# Substitutions in a minibinder against the mercuric resistance operon regulatory protein

The target is the bacterial mercuric resistance operon regulatory protein.

Target sequence: MRTGELAARAGINAQTLRYYERRGLLARPARSPAGYRSYPDEAVAVVRFVKRSQELGFTLDEVAELLRLADGGPDDCDTARALAESRVAELERRIADLQRMRGSLAELIATCELPRNRRSCPILTSLHEGDHP

Starting binder sequence: DMEVIRIAAEQEERLNGLFDQYHAKKGGMSEAKRAEIVRVRDEANALIDAAEEENIATVDALLARLSALIQS

Folding the sequences together gives this model.
């Protein structure tokens, strides 16, 4: 398939496809007899795998490792599991941070129930101070 | 550099559009003209695939040459 079709089927743009190729995540395609880049049908699955892995928070270096492990035997499954466990631990930390941020905003919103005339917005005042909660 | 990669993707799209025009017209061209068009395309493709900042102007010139060869 041509570049535009692969991009559409994988839900990305052509710039991202070329970036994945430069990073070694997607094999450089052959050209058709007509001179166009020609991607195999299997490339859709590879691009979707890379895209989904990035959505889970893997770096592209980690995605490259996962792709190499997919070609390996059972011994490589332990390495893939360790990468996923590290990713889960990072997600747990981010969830906790987001919960603290949610709680901070909920407290600021609660202060907006005070009488409004002649008062500045406490949410905007807090954000202007640039604190590190 | 993401800007260089963005430009290379745009240049590829332009080249593909020019080659769509070429394939529609190639039956009326001499063998020598077709050979020159294919040679210029192959050079442009190689530079686009390399995606280097120093090649951007050269690729633009090759695309202009392709357009002129196809329209003539």

All structures and binding effects here are inferred by computation rather than measured.

## I5→L

Q: Binder I5, in helix 1, rests against target Q15, R18, Y19 and R22. Would I5→L strengthen the binder's grip?

A: Yes, predicted binding strengthens, and this candidate becomes the incumbent. L5 touches only target R18 and Y19. Binder A8 now meets target R18, while binder E12 loses its salt bridge to target R37. Leucine branches farther from the backbone, which may suit both the helix and this surface.

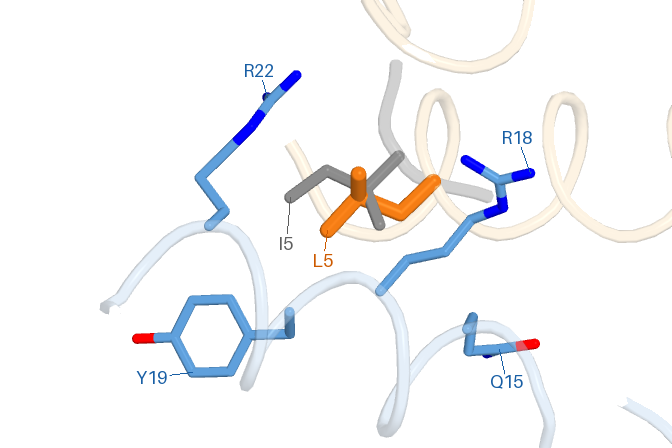
I5→L beside target Q15, R18, Y19 and R22, with the old side chain gray, the new one orange and target residues blue. Throughout, dashed lines are the polar contacts of just the one model drawn; a bond that most other predictions lack is treated as absent in the text.

## F19→L

Q: Binder F19, in helix 1, leans on target Y36. Does the F19→L candidate gain or lose affinity compared with the incumbent?

A: It gains predicted affinity and is carried forward. L19 contacts target G35 as well as Y36. Binder R41 and N45 also reach target G35, and binder M2 adds a backbone hydrogen bond with target Q15. The smaller side chain may let the target loop settle closer.

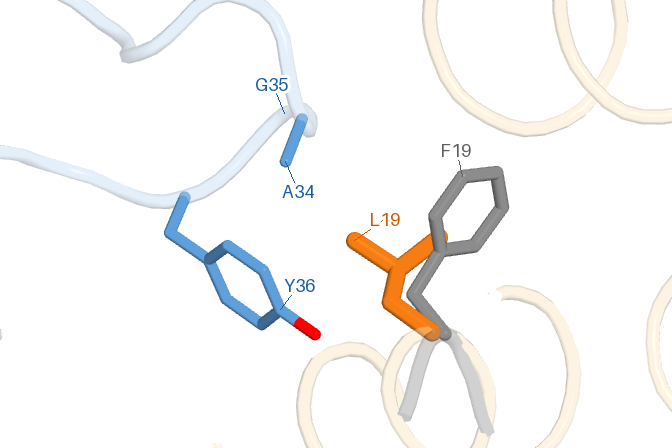
F19→L with target A34, G35 and Y36.

## A8→D + I48→W + D49→Q

Q: Binder A8, in helix 1, touches target R18. In helix 2, binder I48 has a backbone hydrogen bond with that arginine, and binder D49 forms salt bridges with target R18, R31 and R37. Is A8→D + I48→W + D49→Q enhancing, neutral or detrimental?

A: Strongly detrimental in the prediction, so the incumbent stays. D8 pairs with target R18 and W48 lies against target R18 and R37, but Q49 only grazes the target, and binder M2 loses its contacts. Removing an acid from an arginine cluster is a plausible cause, although no substitution is tested alone.

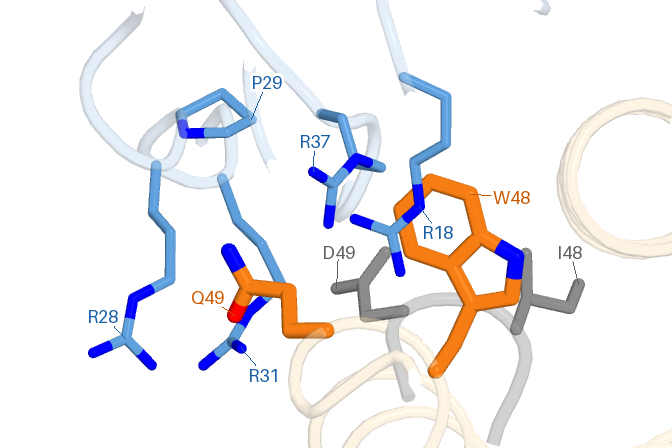
D49→Q and I48→W with target R18, R28, P29, R31 and R37.

## N45→Q

Q: Binder N45, in helix 2, hydrogen-bonds to target R31 and the backbone of target G35. Would N45→Q tighten binding?

A: No, the modelled grip is far weaker, and the candidate is dropped. Q45 touches target R31 without those hydrogen bonds. Binder L19 and R41 lose contact with target G35, as does binder E12 with target T3. The amide is unchanged, so the extra length may be pushing the target loop away.

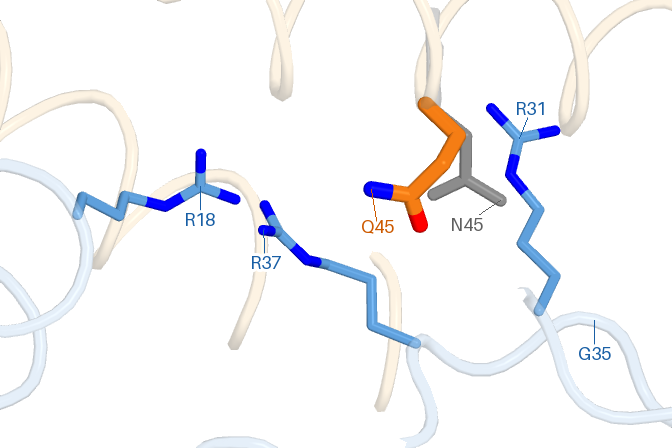
N45→Q with target R18, R31, G35 and R37.

## Q21→E

Q: Binder Q21, in helix 1, has no lasting contact with the target. Does Q21→E gain or lose affinity?

A: Neither; predicted affinity is conserved, and the incumbent stands. E21 also stays clear of the target, probably too far from its arginines for the added charge to matter.

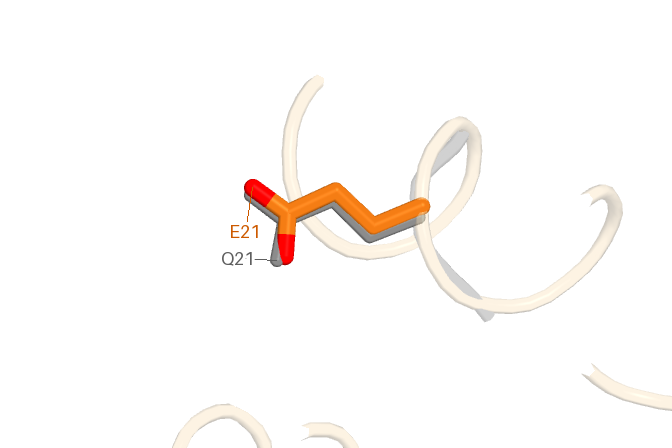
Q21→E, with no target residue near enough to draw.

## H23→Q + G28→R + D42→R

Q: Binder H23, in helix 1, sits against target A34 and Y36 and hydrogen-bonds to the A34 backbone. Binder G28 in helix 1 and D42 in helix 2 make no persistent target contact. How does H23→Q + G28→R + D42→R affect affinity?

A: The computed effect is neutral, and none is kept. Q23 merely brushes target A34 and Y36, and neither new arginine engages. Binder E12 trades target T3 for a salt bridge with target R31, while target R18 loses binder A8 and gains a backbone hydrogen bond with binder D49. The histidine's contacts may be dispensable, or these shifts may compensate.

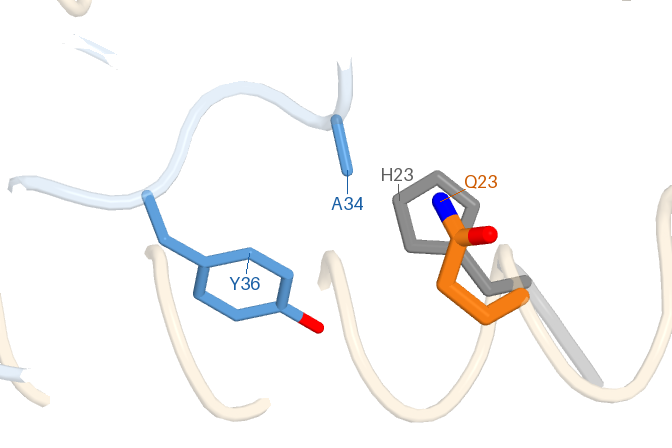
H23→Q with target A34 and Y36.

## I48→V

Q: Binder I48, in helix 2, meets target R18 through a backbone hydrogen bond. Would I48→V strengthen the grip?

A: No, predicted binding stays roughly where it was, and I48 remains. V48 preserves the bond, presumably because it depends little on the binder's side chain. Binder D49 loses its salt bridge to target R18 at no evident cost.

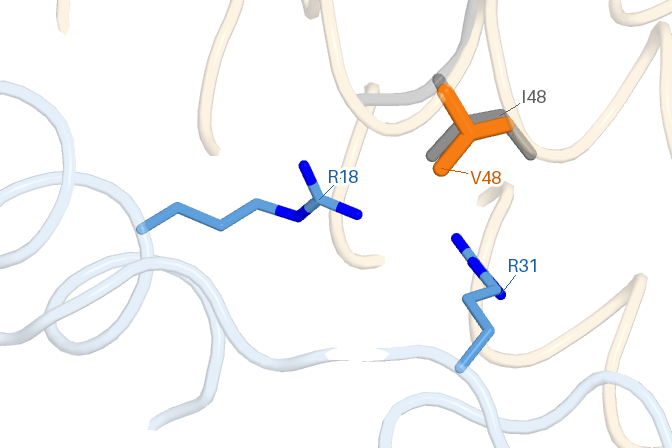
I48→V with target R18 and R31.

## R6→K

Q: Binder R6, in helix 1, lies against target Q15. Does R6→K raise or lower affinity?

A: Neither; expected affinity holds, as does the incumbent. K6 keeps the contact, although binder M2 loses its backbone hydrogen bond with target Q15. Either long, positive side chain seems adequate here.

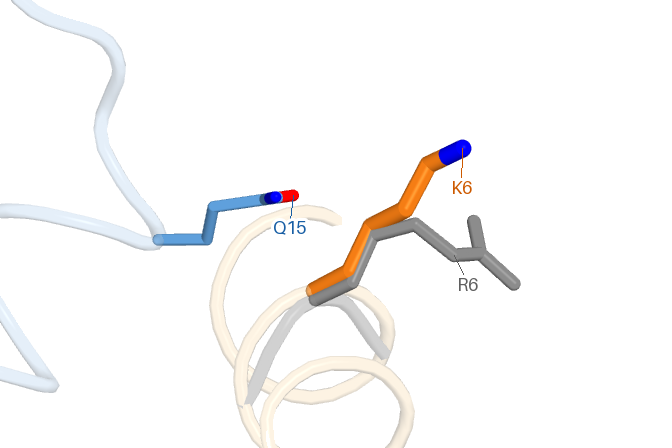
R6→K with target Q15.

## A50→R

Q: Binder A50, at the end of helix 2, shares a backbone hydrogen bond with target R22. Is A50→R enhancing, neutral or detrimental?

A: Neutral in the prediction, and it is not adopted. R50 retains that bond and adds nothing. Its side chain probably points away, keeping its charge clear of the target's arginines.

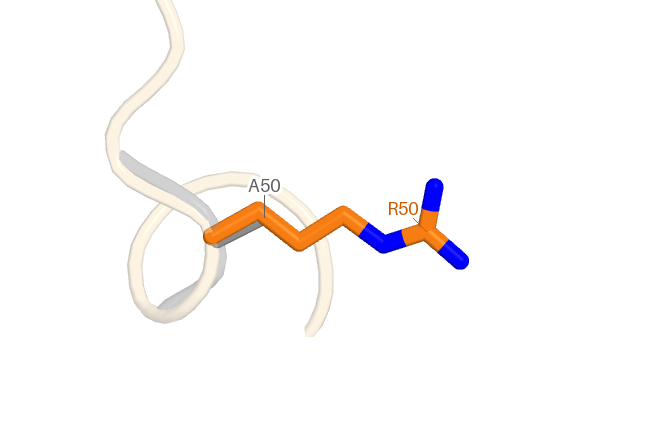
A50→R, with no target residue close enough to be shown.

## L5→R

Q: Binder L5, in helix 1, nestles against target R18 and Y19. Would L5→R improve the hold on the target?

A: No, it greatly weakens predicted binding, so leucine stays. R5 still touches target Y19 but brings a positive charge near target R22. Binder A51 loses its bond to that arginine and binder M2 loses its packing, although binder E12 regains its salt bridge with target R37. Repulsion likely disrupts a site suited to a compact hydrophobic residue.

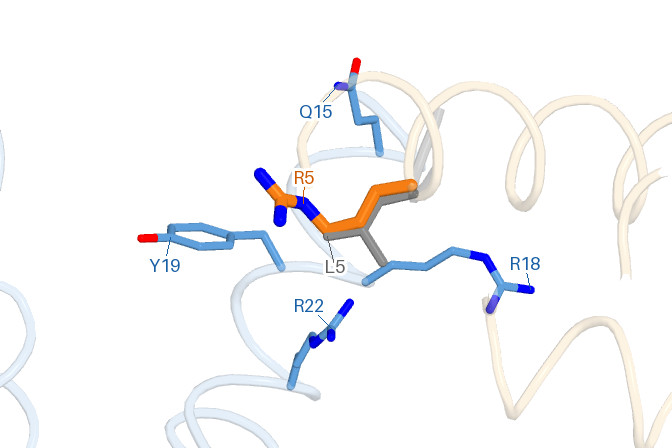
L5→R with target Q15, R18, Y19 and R22.

## N16→D

Q: Binder N16, in helix 1, touches target Y36. Does the N16→D candidate gain or lose affinity?

A: Neither; computed affinity is about the same, and N16 is retained. D16 touches the same tyrosine and finds no salt bridge, suggesting that its similar shape matters more than its charge.

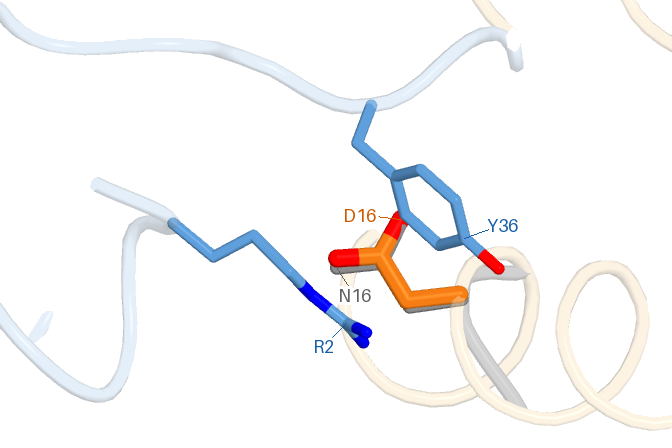
N16→D with target R2 and Y36.

## M2→D

Q: Binder M2, early in helix 1, rests on target Q15 and Y19 and has a backbone hydrogen bond with the former. Is M2→D enhancing, neutral or detrimental?

A: Neutral as modelled, leaving the incumbent in place. D2 keeps the hydrogen bond but gives up the packing, so methionine's side chain appears to contribute little.

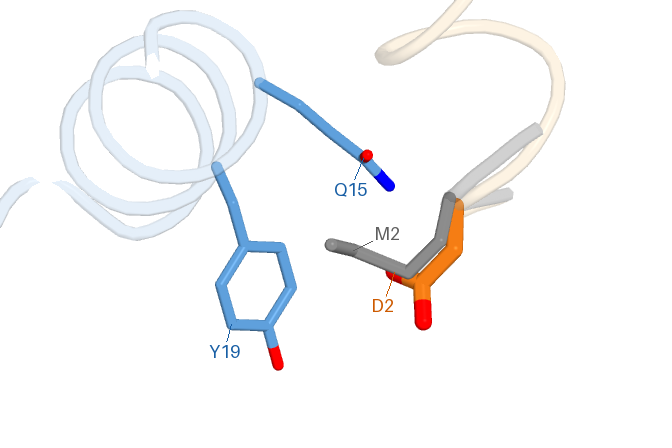
M2→D with target Q15 and Y19.

## M2→F + N45→G + A51→E

Q: Binder M2 contacts target Q15 and Y19, and binder N45 hydrogen-bonds to target R31 and G35. Binder A51, in the loop after helix 2, has a backbone hydrogen bond with target R22. Would M2→F + N45→G + A51→E strengthen the grip?

A: Yes, predicted binding strengthens, and this candidate becomes the incumbent. F2 keeps methionine's contacts, while G45 scarcely reaches target R31. E51 adds salt bridges with target R18, R22 and R28, despite lying near the like-charged target E21. Binder E12 exchanges target T3 for target R31, and binder I48 loses its bond to target R18.

The new salt bridges may drive the gain, but no substitution can be credited separately. Since glycine also forfeits N45's hydrogen bonds, the earlier N45→Q result may owe more to crowding than to lost bonds.

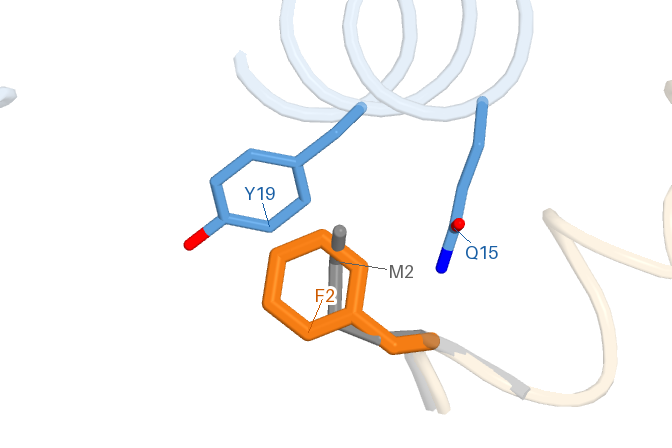
M2→F with target Q15 and Y19.

## A9→T

Q: Binder A9, in helix 1, sits against target A14. Does A9→T gain or lose affinity against the new incumbent?

A: Neither; predicted affinity is conserved, and alanine stays. T9 reaches target Q15 as well as A14. There seems to be room for a slightly larger residue, but little reward.

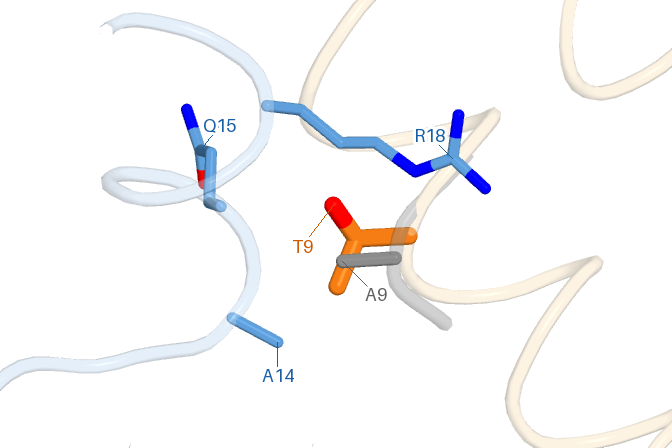
A9→T with target A14, Q15 and R18.

## A8→E + E12→W + N16→Q

Q: Along helix 1, binder A8 touches target R18 and binder N16 touches target Y36. Between them, binder E12 forms salt bridges with target R18 and R31 and lies against target R37. How would A8→E + E12→W + N16→Q affect affinity?

A: The predicted effect is strongly detrimental, and the candidate is discarded. E8 pairs with target R18, Q16 stays on target Y36, and W12 spreads over target T3, L17, R18, E21 and R37. Position 12's salt bridges vanish, along with the one between binder D49 and target R18, and binder F2 and R6 lose packing. A bulky, uncharged ring may fit poorly among these arginines, though the other substitutions could share the blame.

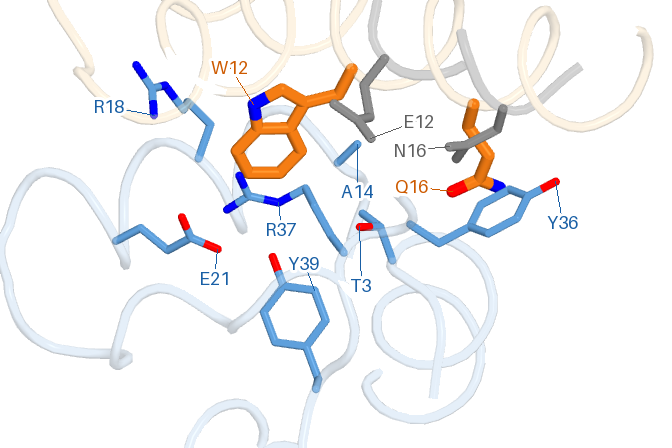
E12→W and N16→Q with target T3, A14, R18, E21, Y36, R37 and Y39.

## N16→D alongside F2, G45 and E51

Q: Binder N16 still rests on target Y36 in the present incumbent. Would N16→D strengthen binding in this setting?

A: No, modelled binding again stays roughly level, and the incumbent is unchanged. D16 keeps the tyrosine contact, and its charge apparently still finds no partner.

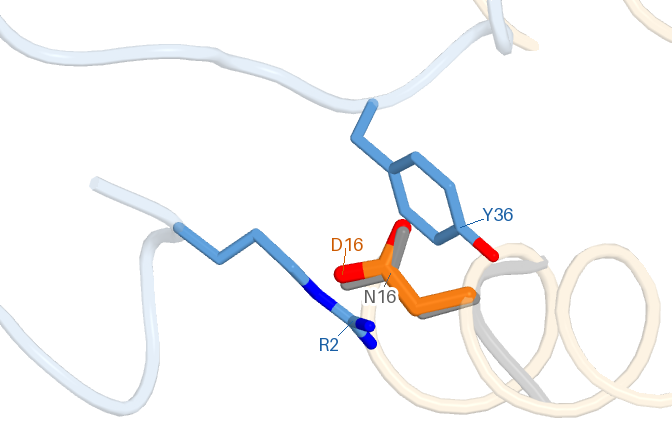
N16→D beside target R2 and Y36.

## E12→D

Q: Binder E12, in helix 1, pairs with target R18 and R31 and touches target R37. Does E12→D gain or lose affinity?

A: Neither; expected affinity is conserved, and glutamate remains. The shorter D12 keeps only the salt bridge with target R31. That may suffice because binder D49 and E51 already engage target R18.

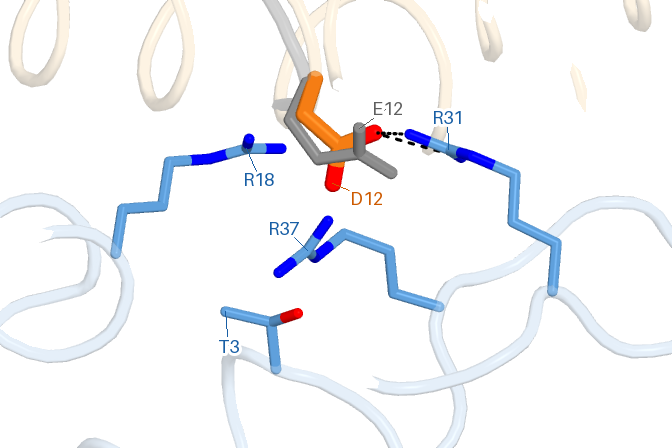
E12→D with target T3, R18, R31 and R37.

## I5→L + F19→L + M2→F + N45→G + A51→E

The best design overall carries these substitutions. It is predicted to bind far better than the starting sequence, and its interface is modelled with confidence.

Final binder sequence: DFEVLRIAAEQEERLNGLLDQYHAKKGGMSEAKRAEIVRVRDEAGALIDAEEEENIATVDALLARLSALIQS

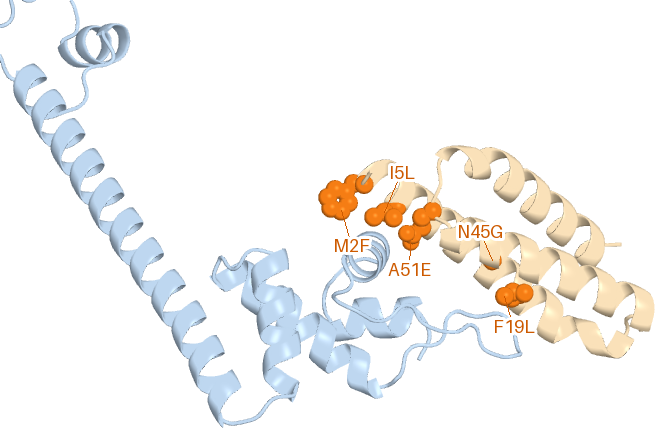
The final complex, with the target pale blue, the binder pale orange and side chains that differ from the start as orange spheres.

The predictions favor acids facing the target's arginines: binder E12, D49 and E51 around target R18, R22, R28, R31 and R37. Aspartate also serves at position 12. Binder D20 pairs with target R2, and binder R41 hydrogen-bonds to the backbone of target P33 and A34, though neither is varied.

For packing, they favor leucine at binder position 5, against target R18 and Y19, and at position 19, against target G35 and Y36. Binder position 45 appears to need a short residue, asparagine or, in the combination tested, glycine. Positions 2, 6, 9, 16, 21, 48 and 50 each tolerate the single substitution tried.

The predictions argue against arginine at binder position 5 and glutamine at 45. Less certainly, since the evidence comes from combined substitutions, they also disfavor replacing the acids at 12 and 49 with larger, uncharged residues, even when new contacts form nearby.